Student: Which surface of our target, a bacterial retroviral-like aspartic protease, does the binder cover?

Tutor: A stretch of strands, with a neighbouring helix and loops. All structures and binding effects here are inferred by computation, not observed.

Student: The target sequence is: MGILVKQVVLRGDKGQVELDGMFDTGATYSVIRKDIAEQIATVIPLDEPITLRTAERGRQLTVTHRVVLTIWLNGYRLSDEFLVLEELSRPVLIGAATMQKWRIRLDMANEEVIVDPTATELWLL

The starting nanobody, numbered sequentially rather than by an antibody scheme, is: QVQLQESGGGLVQAGGSLRLSCAASGSISSKALITWYRQAPGKQREWVATMISEDDINYASSVEGRFTLSRDNAKNTVYLQMNSLKPEDTAVYYCNLLQNGQFYWGQGTQVTVSS

Predicted complex (target, then binder):
Amino acid sequence: MGILVKQVVLRGDKGQVELDGMFDTGATYSVIRKDIAEQIATVIPLDEPITLRTAERGRQLTVTHRVVLTIWLNGYRLSDEFLVLEELSRPVLIGAATMQKWRIRLDMANEEVIVDPTATELWLL
Amino acid sequence: QVQLQESGGGLVQAGGSLRLSCAASGSISSKALITWYRQAPGKQREWVATMISEDDINYASSVEGRFTLSRDNAKNTVYLQMNSLKPEDTAVYYCNLLQNGQFYWGQGTQVTVSS
């Protein structure tokens, strides 16, 4: 389990922003705070709410919306959906599902976020 | 629709301070995302800081603790206070505003830090 903070550019259909992205292997899904999401992307209702468990025991959050974002990280163009939260202590959190999709690894010893270059080779077969 | 103009740059000795201003021709939304970038000759543009709200400001690690971003809504102006300046802070500084689905850029102000 690890957490690293690295600068990313987040780009949606309405704009983009550069800020620190928190990469957290303990989080299942990527999440973004509502104030940012609304400025850079069209906010999309989920067909059904998603309940997230938090580290605070007994506490749950219900998520009803998402955005789709491009993530620029270390010169690589990645993408995923981000669940929209109204309250979040960090502006954005990149979770395990996004990291698995793009084969992103956290090198804790060197404090680096590593993108597998072959994960960005896209094929239609 | 909104025009941005940076000012306050200039020549300063290492260890000195400058305050940059970014004046908007119209109102700056309370929900606007405000970003400063800088670009040194021959280098890629570098992110400096983003104000998400007056209480939530993200700084690049190279400037954190030395630079402070603030805004004055009555004057439609954003400020970047730069303290403990170093020669590597030499660059053209640009402010950027994202509001109502539109980007606005200033023309930049030169900051030169001599050793």

It has no reliable pose. Would substituting K to R at position 31 in CDR1 and N to L at position 58 in CDR2 improve it?

Tutor: No, a predicted setback. It still finds no settled pose, so contacts cannot explain why.

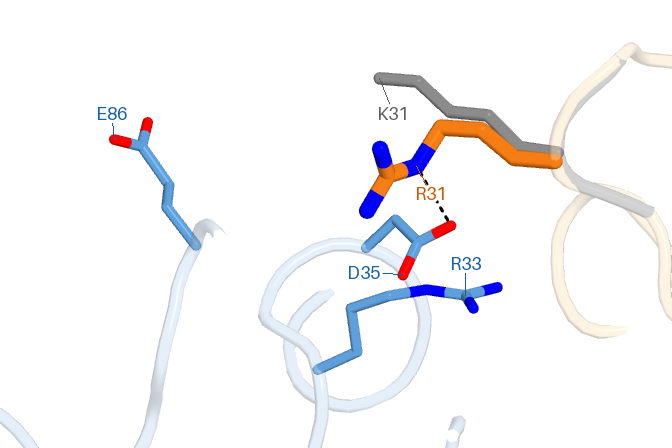
K to R at position 31 near target R33, D35 and E86, with the old binder overlaid on the new pose (old side chain gray, new orange, target blue). These views use one predicted model apiece and draw its polar contacts as dashes; only those that persist from model to model count as bonds in the text.

Student: Would L to I at both position 33 in CDR1 and position 98 in CDR3, neither with known contacts, be preferred?

Tutor: No, the starting design is predicted to bind better. Placement remains uncertain.

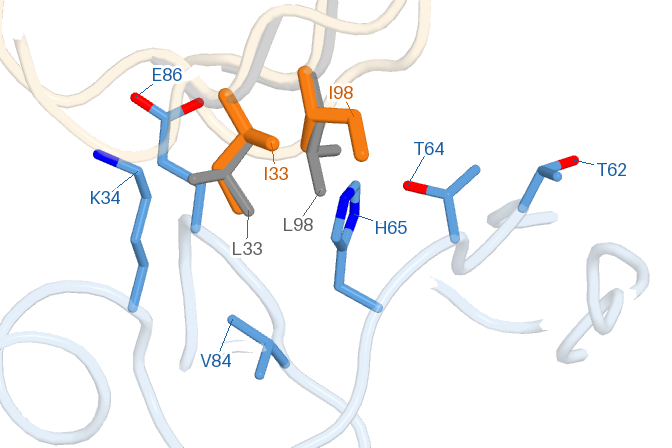
L to I at positions 33 and 98 near target K34, H65 and E86, with the old binder overlaid.

Student: Would binding suffer with N to Y at position 58 and Y to N at position 59, again without known contacts?

Tutor: No, predicted binding improves, making this the current lead. Y58 rests against target L19, D20 and P91, while N59 grazes D20. The ring plausibly suits the nonpolar leucine and proline, though either substitution could contribute.

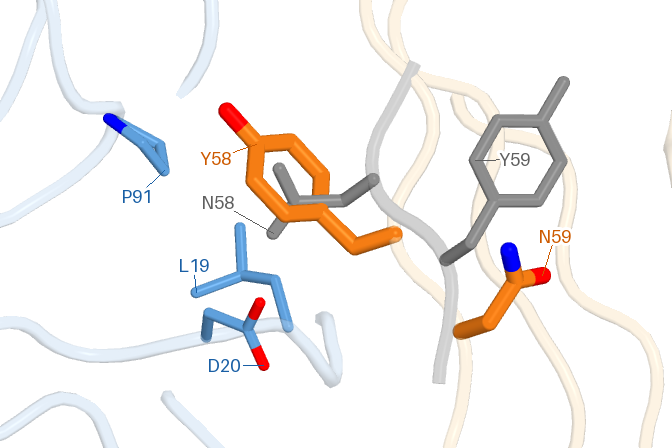
N to Y at position 58 and Y to N at position 59, with target L19, D20 and P91.

Student: Binder K31 brushes target Q39. Are K to R at position 31 and Y to S at position 58 favourable?

Tutor: No, strongly unfavourable in the model. The pose becomes unreliable, perhaps because serine cannot cover the ring's patch, though R31 may share the blame.

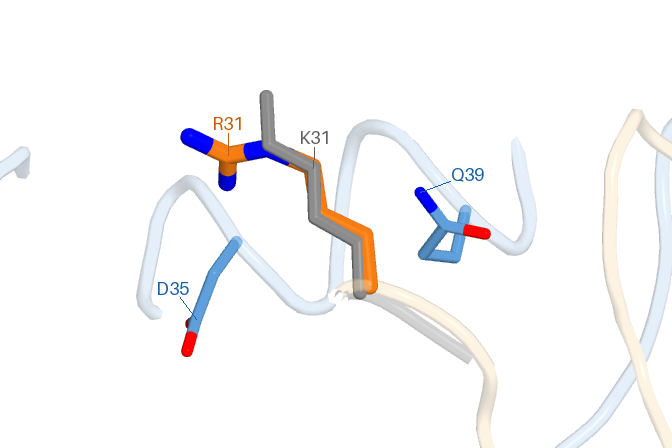
K to R at position 31, overlaid on the earlier pose near target D35 and Q39.

Student: In CDR3, L98 lies against target G15 and G101 grazes target K14. Would L to T at position 98 and G to V at position 101 improve the lead?

Tutor: No, a large predicted setback, with no dependable pose. Threonine offers less nonpolar surface and valine restricts the loop; either might matter.

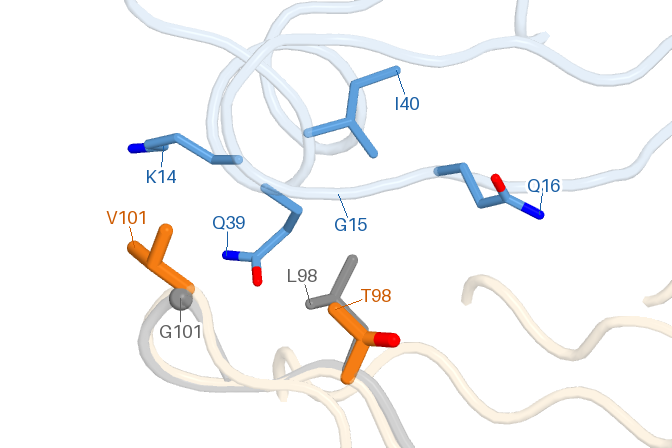
L to T at position 98 and G to V at position 101, overlaid near target K14 and G15.

Student: T50 in CDR2 hydrogen-bonds to the backbone of target E18. Would T to S at position 50 be preferred?

Tutor: No, the lead is predicted to bind far better. The pose dissolves although serine keeps a hydroxyl, suggesting that threonine's methyl helps fill space or orient the bond.

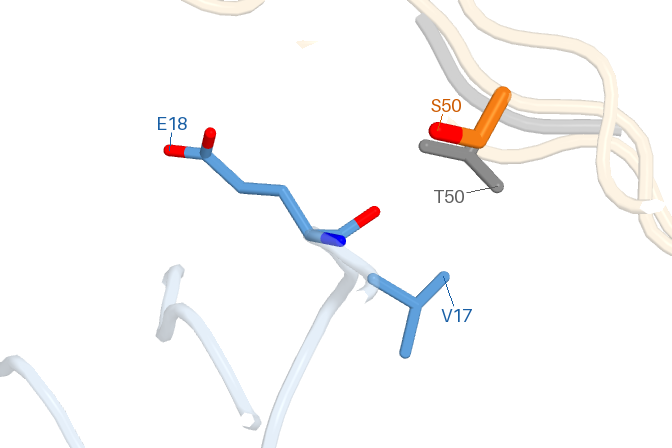
T to S at position 50, overlaid near target V17 and E18.

Student: Would binding suffer with T to I at position 50, at that same hydrogen bond?

Tutor: Yes, severely in the prediction, leaving no clear pose. Isoleucine keeps the branching but lacks the hydroxyl, so the site probably needs both.

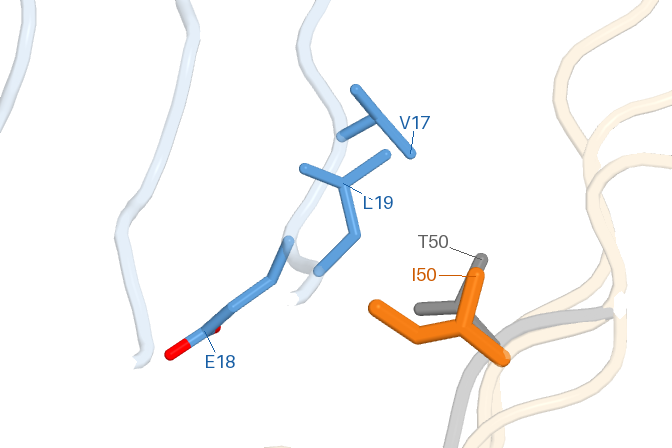
T to I at position 50, overlaid near target V17, E18 and L19.

Student: F103 in CDR3 sits against target G15 and Q16. Is F to T at position 103 favourable?

Tutor: Yes, highly favourable in the model, and it becomes the current lead. T103 makes no lasting target contact, so new contacts there cannot explain the gain. Perhaps the ring crowds that edge or constrains the loop.

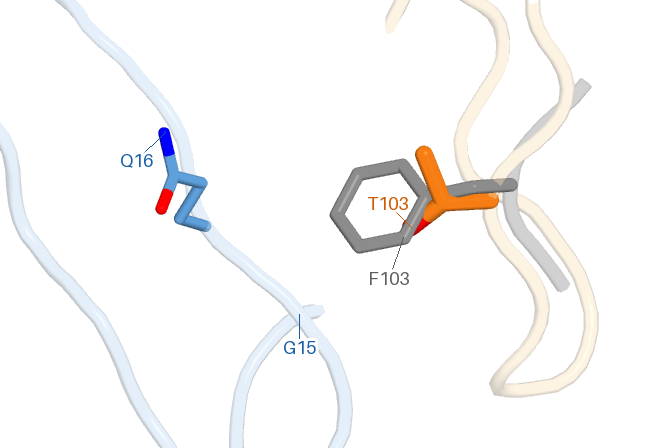
F to T at position 103, with target G15 and Q16.

Student: D56 in CDR2 forms a salt bridge with target R33, near the like-charged target D35. Would D to N at position 56, plus L to F at position 98 beside target G15, be an improvement?

Tutor: No, a major predicted setback, without a stable placement. Asparagine gives up the bridging charge and phenylalanine may be too bulky, but their effects cannot be separated.

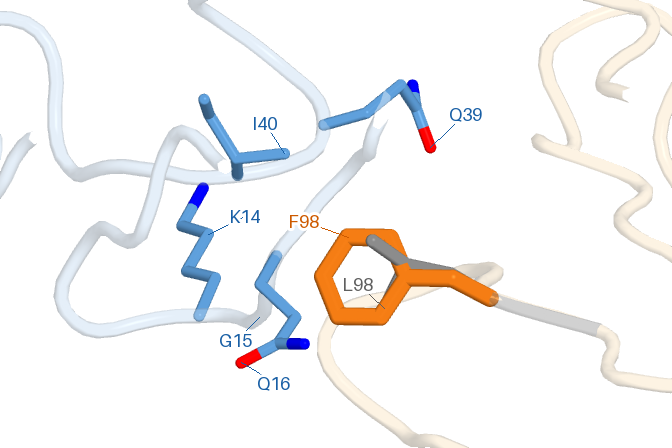
L to F at position 98, overlaid near target G15 and Q39.

Student: Would D to R at position 56, beside those same two charges, be preferred?

Tutor: No, the lead is predicted to bind much better. R56 bridges to target D35 but presses against the positive R33. Binder K31, W47 and T50 gain contacts, while Y58 loses target D20. Pairing with R33 seems to matter more than pairing with D35.

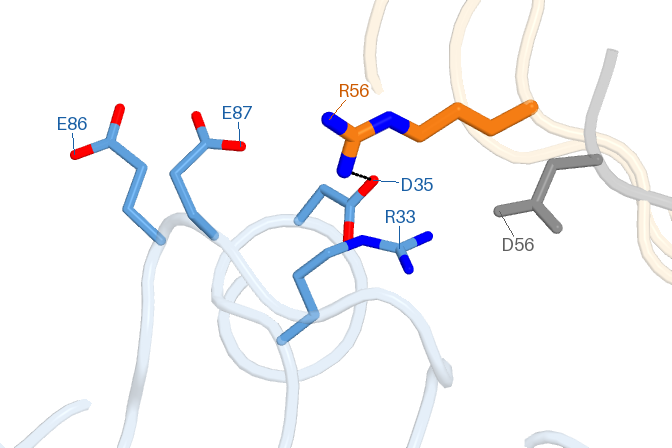
D to R at position 56, with target R33 and D35.

Student: L33 touches target V17 and Q39, and Y58 covers its patch. Would binding suffer with L to I at position 33 and Y to D at position 58?

Tutor: Yes, predicted binding falls sharply, and the pose is lost. Aspartate near target D20 could be repelled, though this pair cannot show which substitution is responsible.

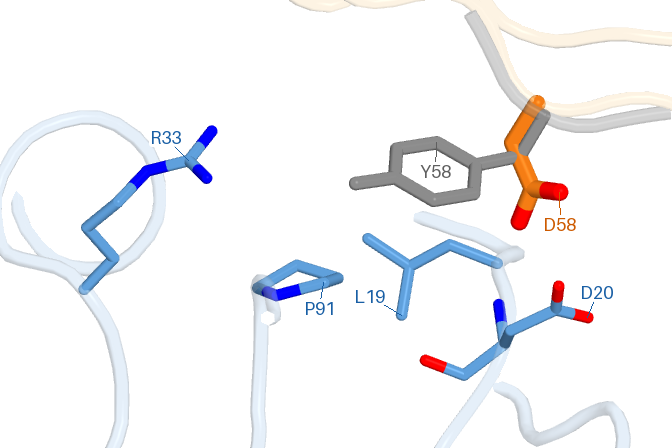
Y to D at position 58, overlaid near target L19, D20 and P91.

Student: Are L to M at position 33, by target V17 and Q39, and G to S at position 101, by target K14, favourable?

Tutor: No, markedly unfavourable in the model. M33 keeps both partners and S101 leans on K14, but the binder shifts and Y58 loses target D20. That shift may outweigh the closer local contact.

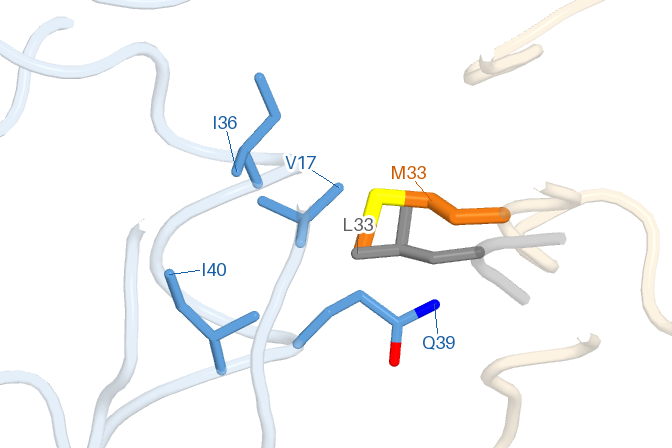
L to M at position 33, with target V17, I36, Q39 and I40.

Student: I52 in CDR2 meets target I36, and D56 pairs with target R33. Would I to Y at position 52 and D to Y at position 56 improve the lead?

Tutor: No, a large predicted setback, with no trustworthy pose. The rings may crowd the helix, and the salt bridge's charge is gone.

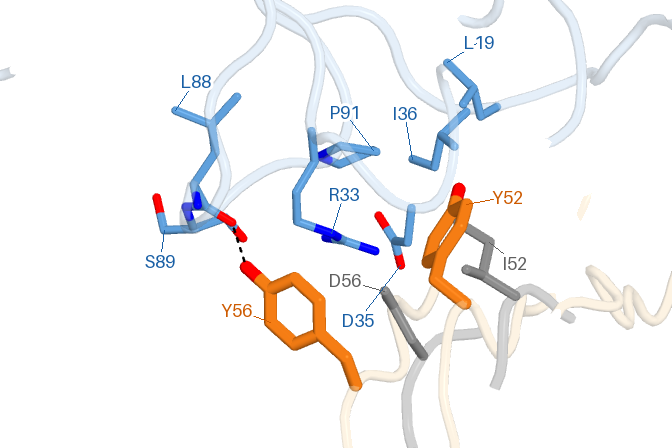
I to Y at position 52 and D to Y at position 56, with target R33, D35 and I36.

Student: Would Y to M at position 58, over target L19, D20 and P91, be preferred?

Tutor: No, the lead is expected to bind far better. The variant fails to settle, suggesting that a flexible nonpolar chain cannot replace tyrosine's flat ring and hydroxyl.

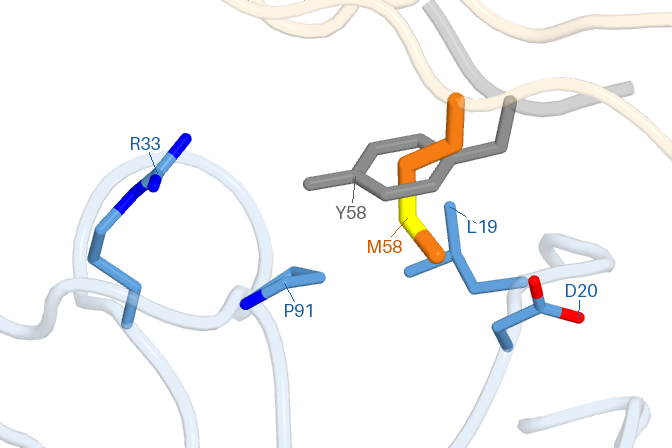
Y to M at position 58, with target L19, D20 and P91.

Student: K31 skims target Q39 and L98 meets target G15. Would binding suffer with K to D at position 31 and L to Y at position 98?

Tutor: Yes, greatly in the prediction, and no firm pose remains. Added acid near the acidic helix, or bulk against G15, could be responsible.

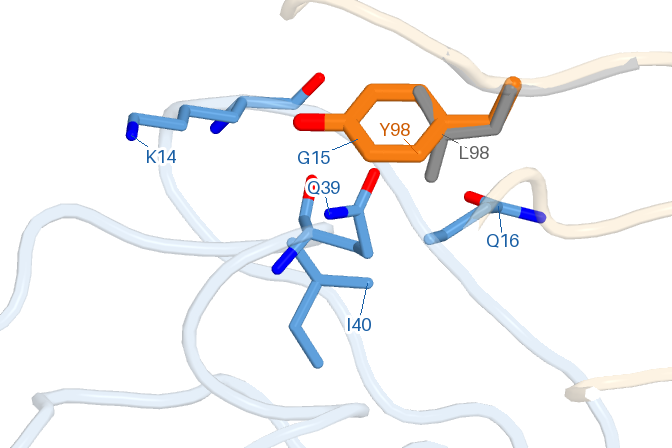
L to Y at position 98, overlaid near target G15 and Q39.

Student: Is Y to D at position 58 favourable alone, on the target's L19, D20 and P91 patch?

Tutor: No, very unfavourable in the model. It abolishes the pose by itself, probably through lost packing and repulsion from D20, so its earlier failure need not implicate I33.

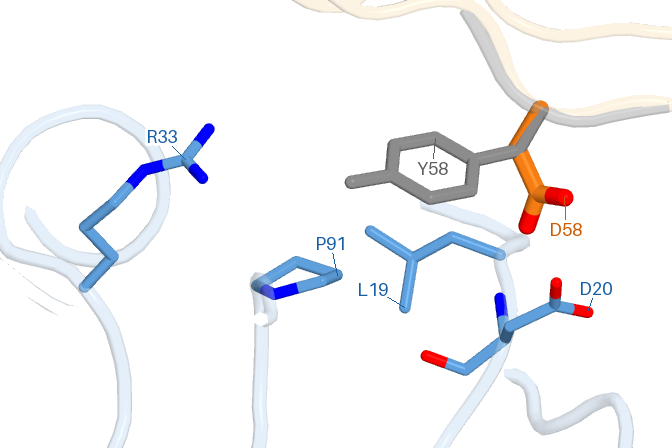
Y to D at position 58, overlaid near target L19, D20, R33 and P91.

Student: Would K to L at position 31, which brushes target Q39, and T to F at position 50, which bonds to target E18, be an improvement?

Tutor: No, a severe predicted setback, with placement uncertain. That fits a need for threonine at 50, although L31's part is unknown.

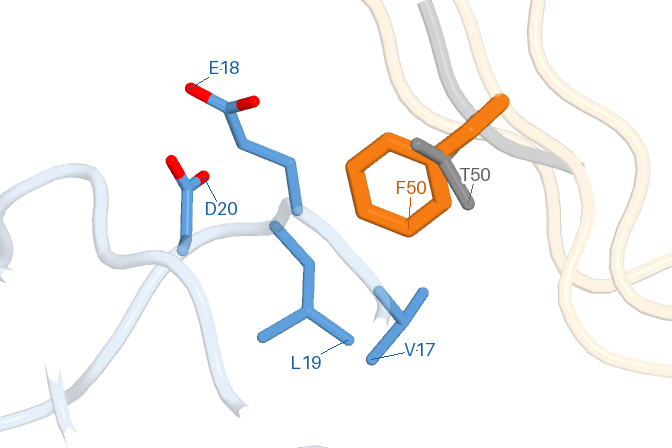
T to F at position 50, overlaid near target V17, E18 and L19.

Student: Would L to V at position 98, against target G15, and G to H at position 101, grazing target K14, be preferred?

Tutor: No, the lead is predicted to bind far better. V98 touches target Q39 instead of G15, and H101 packs and hydrogen-bonds with K14. Those contacts hardly explain the drop; losing leucine's reach or glycine's flexibility might.

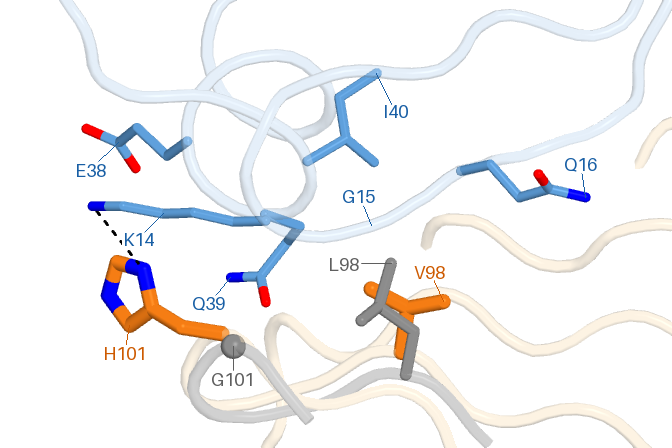
L to V at position 98 and G to H at position 101, with target K14, G15 and Q39.

Student: L33 touches target V17 and Q39, and D56 bridges to target R33. Would binding suffer with L to I at position 33 and D to E at position 56?

Tutor: No, predicted binding improves, giving a new lead. Both keep their partners, with E56 still near target D35. Binder L98 gains target Q39, while binder W47 loses a hydrogen bond to the backbone of target E18. Retaining the chemistry while adjusting shape may refine the fit, but neither substitution earns sole credit.

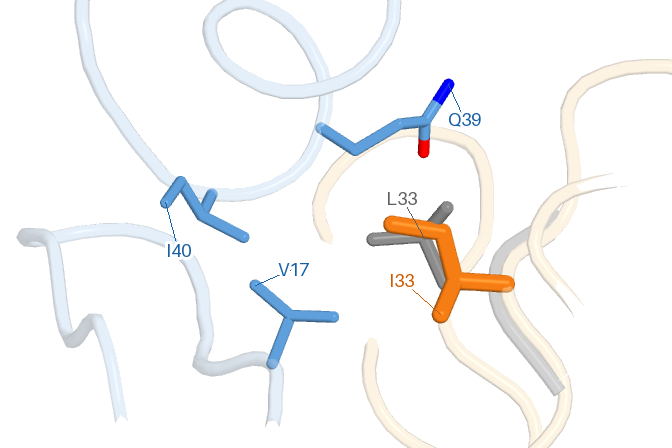
L to I at position 33, with target V17, Q39 and I40.

Student: Which design is best overall?

Tutor: That last one, carrying I33, E56, Y58, N59 and T103. It is predicted to bind far better than the start, with a confidently modelled interface: QVQLQESGGGLVQAGGSLRLSCAASGSISSKAIITWYRQAPGKQREWVATMISEDEIYNASSVEGRFTLSRDNAKNTVYLQMNSLKPEDTAVYYCNLLQNGQTYWGQGTQVTVSS

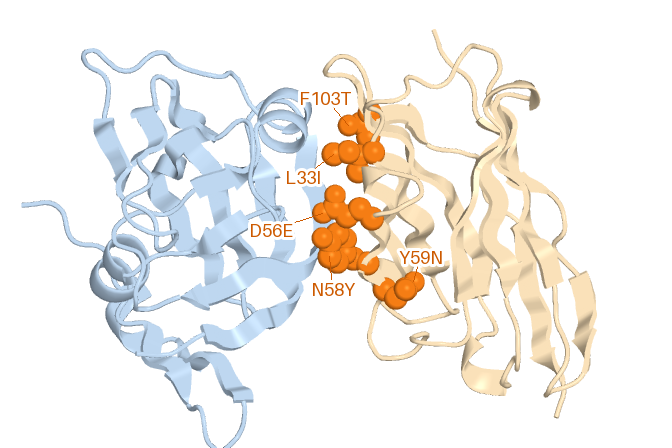
The final complex, with the target pale blue, the binder pale orange and changed side chains as orange spheres.

Student: What does this target want from a binder?

Tutor: The predictions favour tyrosine at 58 over target L19, D20 and P91, threonine at 50 bonding to the backbone of target E18, and an acid at 56 facing target R33. Aliphatic side chains complete the fit: I33 on target V17 and Q39, I52 on target I36, and L98 on target G15 and Q39. In the framework, Y37 hydrogen-bonds to target E18, and W47 lies against target Q7 and E18.

They favour threonine over phenylalanine at 103, and argue against replacing T50 or Y58, or reversing the charge at 56. Less certainly, since these changes come only in pairs, they discourage rings at 52 or 98 and giving up glycine at 101.